Mutating a minibinder against a bacterial calcineurin-like phosphoesterase

The target was a bacterial calcineurin-like phosphoesterase domain-containing protein.

Target sequence: MKILAIADEESKSLWEFYDRSKLEDVELIISCGDLDPHYLSFLTTLSSVPVLYVHGNHDGKYDRVPPDGCICIEDQIYVHNGIRILGLGGSMRYNAGKHQYTEWQMKQRVAKLRFQIFRKRGFDILVTHAPAYQLNDGRDLTHQGFQVFRNLIEKYKPKYFLHGHVHLSYGGNHKRYDKYQNTHIINAFEKCMFEFEAENPKDSLSGF

Starting minibinder: QRLSANEIKILIRQIRFIAYRLRKKNKGKIKSVEEFKKELKRKVRRFVENVSDEDLDALVDAYVAKEMRKRRRRRR

All structures and outcomes here were predicted by computer, and none was measured in an experiment.

The first variant changed the binder's phenylalanine 17 to methionine and arginine 21 to lysine, and the predicted verdict was strongly destabilizing for binding. Both positions lie on helix 1. In the starting design, our baseline, Phe17 sat against the target's Trp15, His38, Tyr39 and Phe42, while Arg21 paired with target Glu10 and leaned on Trp15. The variant could not be placed reliably on the target. A flexible methionine may fill that aromatic pocket poorly, though this pair did not separate the mutations.

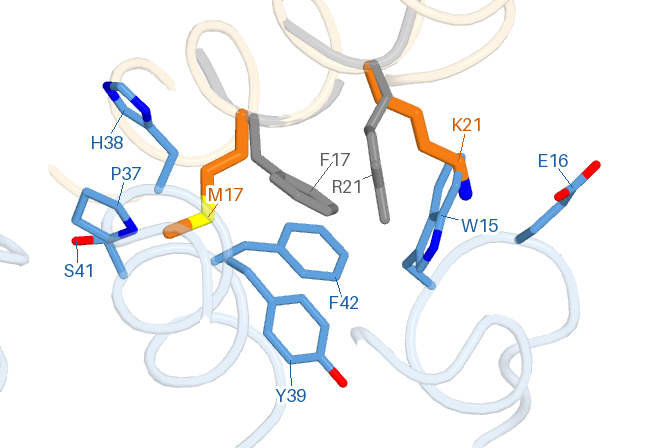
Phenylalanine 17 to methionine and arginine 21 to lysine on the earlier pose, near target Trp15, His38, Tyr39 and Phe42, with old side chains gray, new ones orange and target residues blue. Each close-up shows one of several predicted models, with close polar atoms joined by dashes; some don't hold up in repeat predictions, and the text doesn't count them.

Carrying phenylalanine 17 to aspartate and arginine 46 to alanine, the modelled complex appeared far less stable than the baseline. No convincing pose emerged. Aspartate would put a charge among the target's rings, and alanine could not keep the hydrogen bond from Arg46, on binder helix 2, to the backbone of target Glu16.

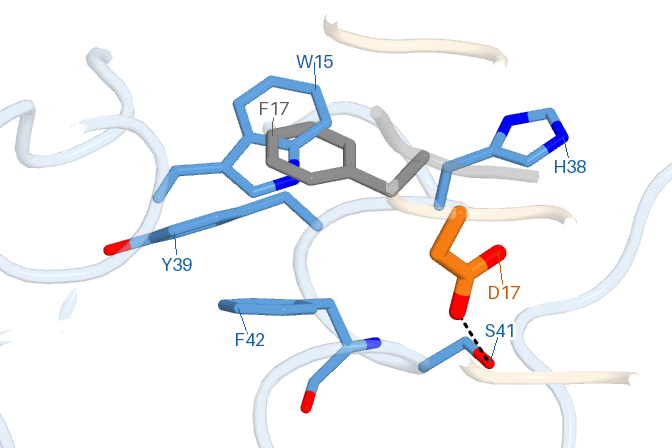
Phenylalanine 17 to aspartate, with target Trp15, His38, Tyr39 and Phe42.

When the binder took glutamine 14 to glycine and phenylalanine 17 to tyrosine, its predicted affinity fell steeply, and its placement became uncertain. Gln14, on helix 1, had touched target Phe42 and Thr45 and hydrogen-bonded to the threonine. Glycine offers no side chain for this and tends to loosen a helix, while tyrosine's hydroxyl may have been awkward to bury.

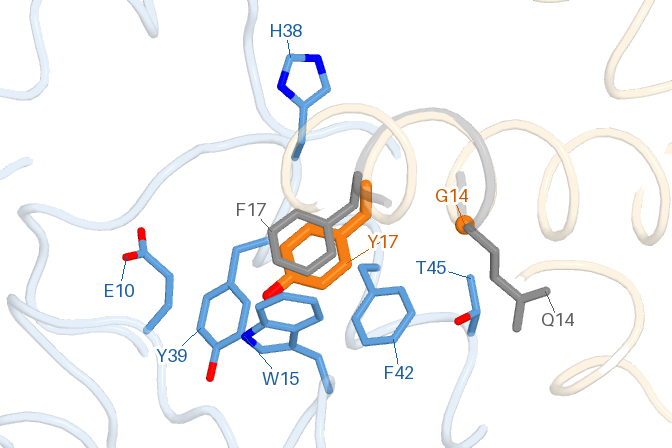
Glutamine 14 to glycine and phenylalanine 17 to tyrosine on the earlier pose, with target Trp15, His38, Tyr39, Phe42 and Thr45.

Applied to the baseline, phenylalanine 17 to tryptophan with tyrosine 20 to glutamate strongly disfavored predicted binding. The pose was again unresolved. Binder Tyr20, a helical turn beyond Phe17, had rested on target Asp36 and hydrogen-bonded to it. Glutamate would probably repel that aspartate, and tryptophan may have been too bulky for the pocket.

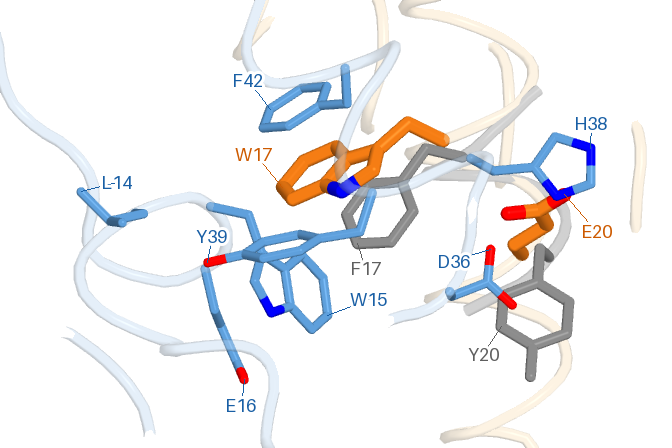
Phenylalanine 17 to tryptophan and tyrosine 20 to glutamate on the earlier pose, with target Trp15, Asp36, His38, Tyr39 and Phe42.

For phenylalanine 17 to asparagine with glutamate 49 to histidine, the computed verdict was heavily destabilizing, with no dependable pose. A small, polar asparagine would cover little of the aromatic pocket, and histidine would give up the salt bridge from Glu49, in a binder loop, to the target's Arg20. Every replacement of binder Phe17 had fared badly, although each had come with another mutation.

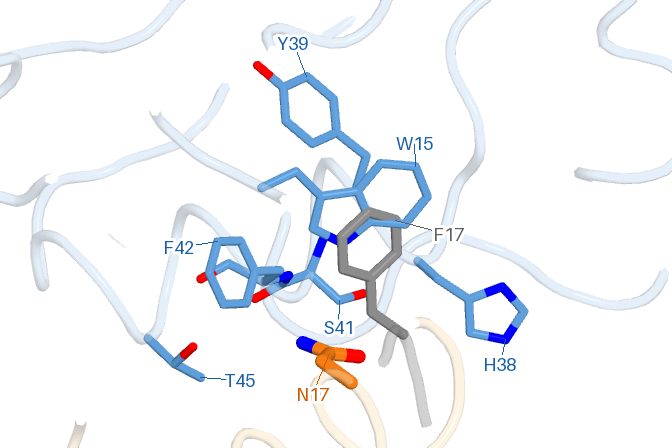
Phenylalanine 17 to asparagine, with target Trp15, His38, Tyr39 and Phe42.

With lysine 9 to arginine and glutamate 49 to leucine, the predicted complex looked much less stable than the baseline and had no settled arrangement. Lys9, on binder helix 1, had only grazed target Asp68, and arginine kept its charge. Losing the salt bridge to target Arg20, or exposing a greasy leucine on the loop, seemed the likelier cause, but neither was isolated.

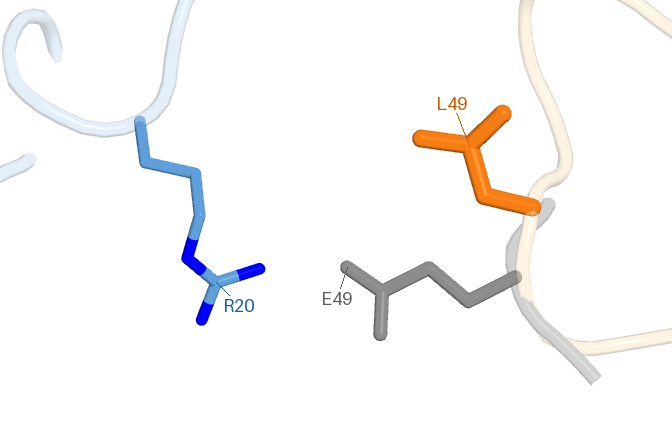
Glutamate 49 to leucine on the earlier pose, beside target Arg20.

Once the binder carried isoleucine 18 to glutamate and arginine 46 to threonine, its expected affinity dropped sharply. It could not be docked with confidence. Ile18, on helix 1, had just brushed target Phe42, an unwelcoming neighbor for a carboxylate, and threonine was probably too short to reach the target's Glu16 backbone as Arg46 had.

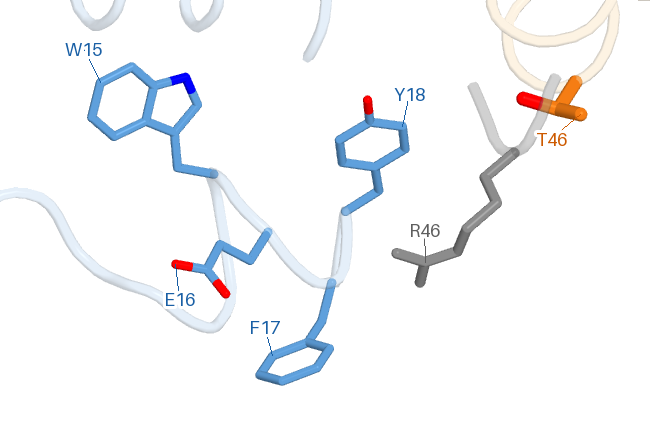
Arginine 46 to threonine, with target Trp15, Glu16, Phe17 and Tyr18.

Methionine 68 to alanine and arginine 74 to alanine, both on binder helix 3, together favored predicted binding. Met68 had made no lasting contact with the target, but Arg74 had lain near the like charge of target Arg64. Neither alanine engaged the target, and binder Phe17 gained a contact with target Glu10. Relief of repulsion was a plausible explanation, though the credit belonged to the pair. This variant became the baseline.

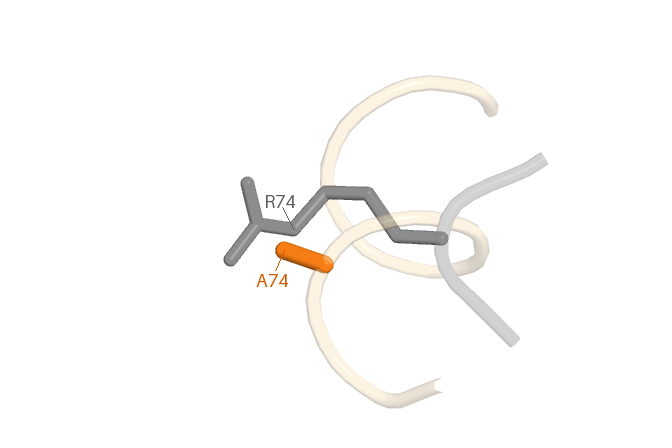
Arginine 74 to alanine, with no target residue close enough to be drawn.

Changing arginine 13 to glutamine and glutamine 14 to glutamate was judged severely destabilizing in the prediction, and no trustworthy pose remained. Arg13, on binder helix 1, had lain against the target's Ser41, Thr45 and Asp68, with a hydrogen bond to Thr44 and a salt bridge to Asp68. Glutamine would forfeit that salt bridge, while glutamate at 14 would bring negative charge against target Phe42 and lose the amide's ability to donate hydrogen bonds.

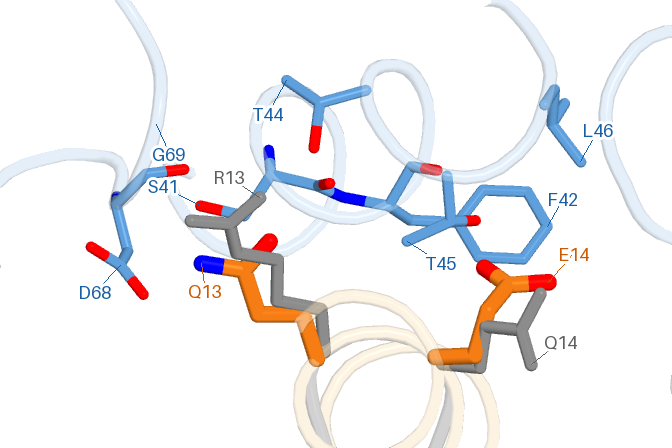
Arginine 13 to glutamine and glutamine 14 to glutamate on the earlier pose, with target Ser41, Phe42, Thr44, Thr45 and Asp68.

Carrying arginine 16 to threonine and alanine 19 to glycine, both on helix 1, the modelled complex appeared more stable than the baseline. Binder Thr16 lay against target His38 just as Arg16 had, and position 19 made no sustained contact before or after. The contacts did not explain the gain, but they suggested that a long, charged side chain was unnecessary at 16. Both mutations were carried forward.

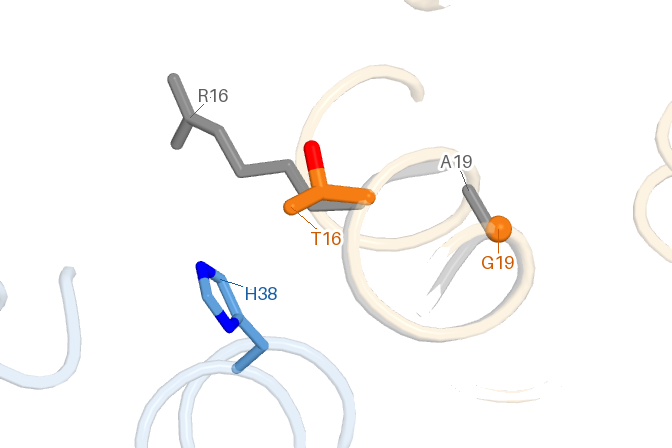
Arginine 16 to threonine and alanine 19 to glycine, with target His38.

Given tyrosine 20 to arginine alone, the binder's predicted affinity rose. The hydrogen bond to target Asp36 became a salt bridge, and the new side chain also lay against target His38. Elsewhere, binder Ile18 settled onto target Phe42, binder Lys25 was no longer near the like charge of target Lys12, and binder Arg46 lost a hydrogen bond to the target's Trp15 backbone. Pairing with the aspartate probably outweighed the arginine's proximity to target Lys61. This became the new baseline.

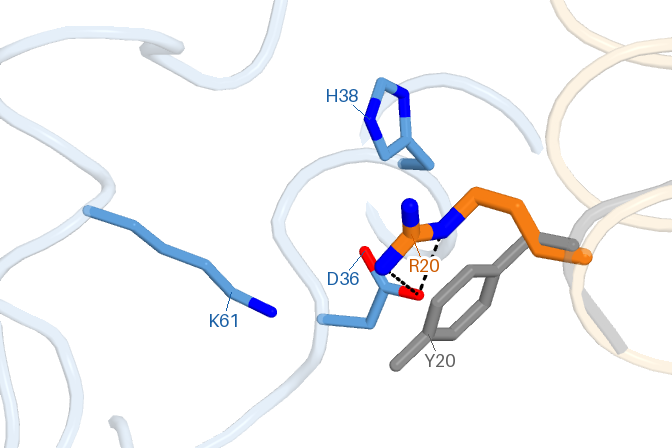
Tyrosine 20 to arginine, with target Asp36, His38 and Lys61.

Applied to that baseline, arginine 46 to proline greatly disfavored computed binding and left the pose in doubt. Binder Arg46 had been hydrogen-bonding to the backbone of target Glu16 and Tyr18. Proline cannot donate those bonds, and it might also have distorted helix 2 beside binder Phe47, which rested on the target's Trp15, Tyr18, Phe42 and Leu46.

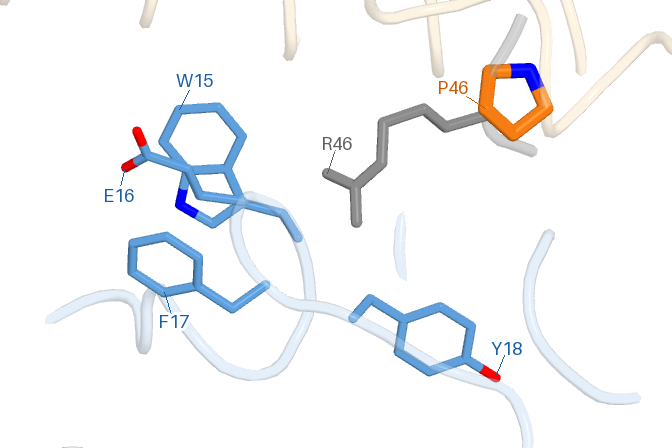
Arginine 46 to proline on the earlier pose, with target Trp15, Glu16, Phe17 and Tyr18.

For arginine 21 to lysine with tyrosine 63 to phenylalanine, the predicted verdict was roughly neutral. Binder Lys21 preserved the salt bridge to target Glu10 and the contact with Trp15, while position 63, on helix 3, had no regular contact either way. The baseline stood. This tolerance of lysine pointed to methionine 17 as the trouble in the first variant, although the background had since changed.

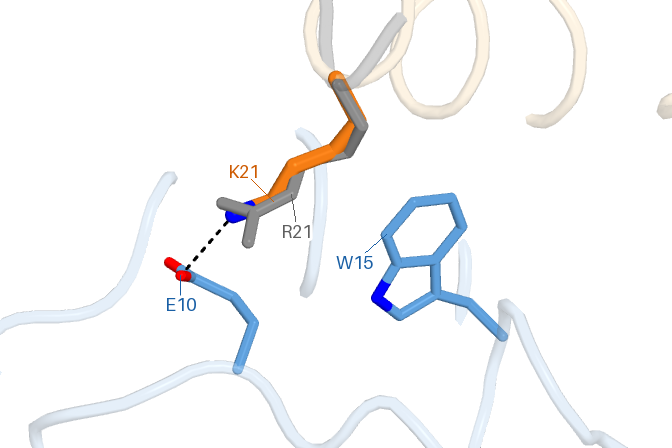
Arginine 21 to lysine, with target Glu10 and Trp15.

With lysine 9 to leucine and arginine 46 to proline, the computed complex looked less stable than the baseline. Binder Leu9 only skimmed target Asp68, as the lysine had, and Pro46 lost the hydrogen bonds to the target's backbone. Binder Lys43 formed a new salt bridge with target Glu16, which may help explain why the setback was milder than with proline alone.

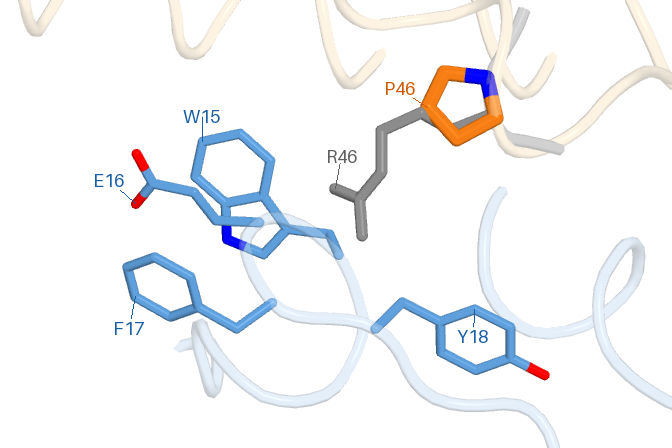
Arginine 46 to proline, with target Trp15, Glu16, Phe17 and Tyr18.

When the binder took glutamate 39 to arginine and glutamate 49 to proline, its expected affinity fell a long way. Neither position held a persistent target contact before or after, since the loop's earlier salt bridge to target Arg20 had already lapsed in the baseline. The contacts therefore offered no explanation. A stiffer loop or the charge reversal on helix 2 may have disturbed the binder itself.

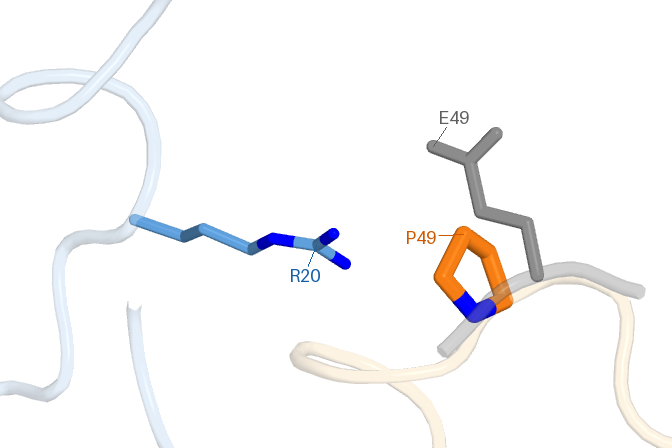
Glutamate 49 to proline, with the old binder laid onto the new pose, near target Arg20.

Isoleucine 10 to tryptophan with arginine 20 to histidine strongly disfavored predicted binding, and no credible pose was found. Ile10, on binder helix 1, had rested on target Thr45, where a bulky indole might not fit. Histidine, shorter and mostly uncharged, would be unlikely to keep binder Arg20's salt bridge with target Asp36.

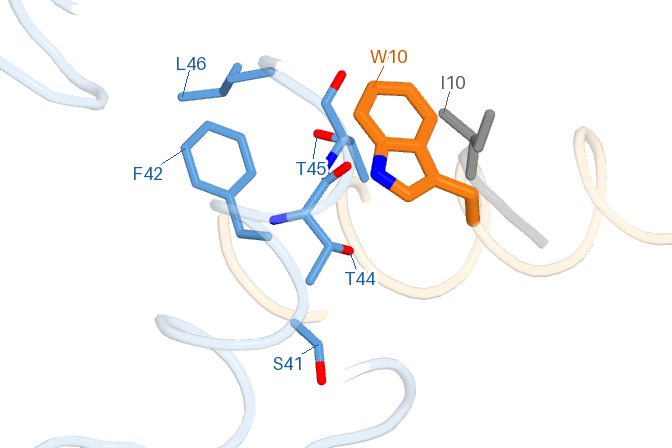
Isoleucine 10 to tryptophan on the earlier pose, with target Ser41, Phe42, Thr44, Thr45 and Leu46.

The best design overall was the variant that introduced tyrosine 20 to arginine, which also carried arginine 16 to threonine, alanine 19 to glycine, methionine 68 to alanine and arginine 74 to alanine. It was predicted to bind far better than the starting design, with a confidently modelled interface.

Final sequence: QRLSANEIKILIRQITFIGRRLRKKNKGKIKSVEEFKKELKRKVRRFVENVSDEDLDALVDAYVAKEARKRRRARR

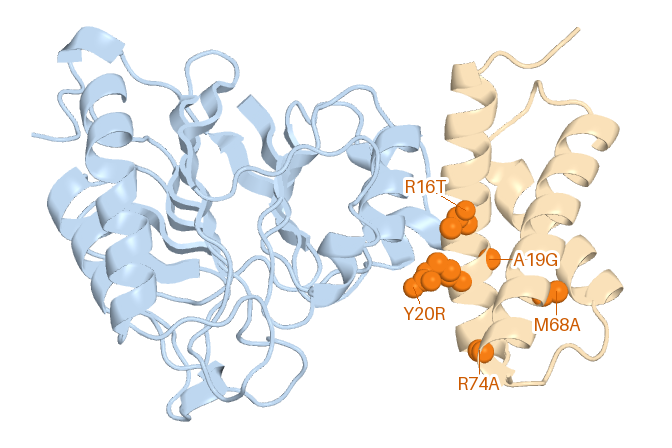
The whole final complex, with the target pale blue, the binder pale orange and side chains that differ from the start as orange spheres.

Against this target, the predictions favored a hydrophobic center ringed by positive charge. Binder Phe17 filled the pocket formed by target Trp15, His38, Tyr39 and Phe42, with binder Phe47 and Ile18 covering adjoining surface and Ile10 and Gln14 meeting target Thr45. Around them, binder Arg13 paired with target Asp68, Arg20 with Asp36, arginine or lysine at 21 with Glu10, and Lys25 with Glu16. Binder Arg46 supplied hydrogen bonds to the target's backbone, while a small threonine sufficed at 16.

The predictions argued against proline at binder position 46 and, less directly because those mutations came in pairs, against replacing Phe17, Arg13 or Glu49, placing acids at 14, 18 or 20, or adding bulk at 10. They also leaned toward keeping positive charge on binder helix 3 away from target Arg64.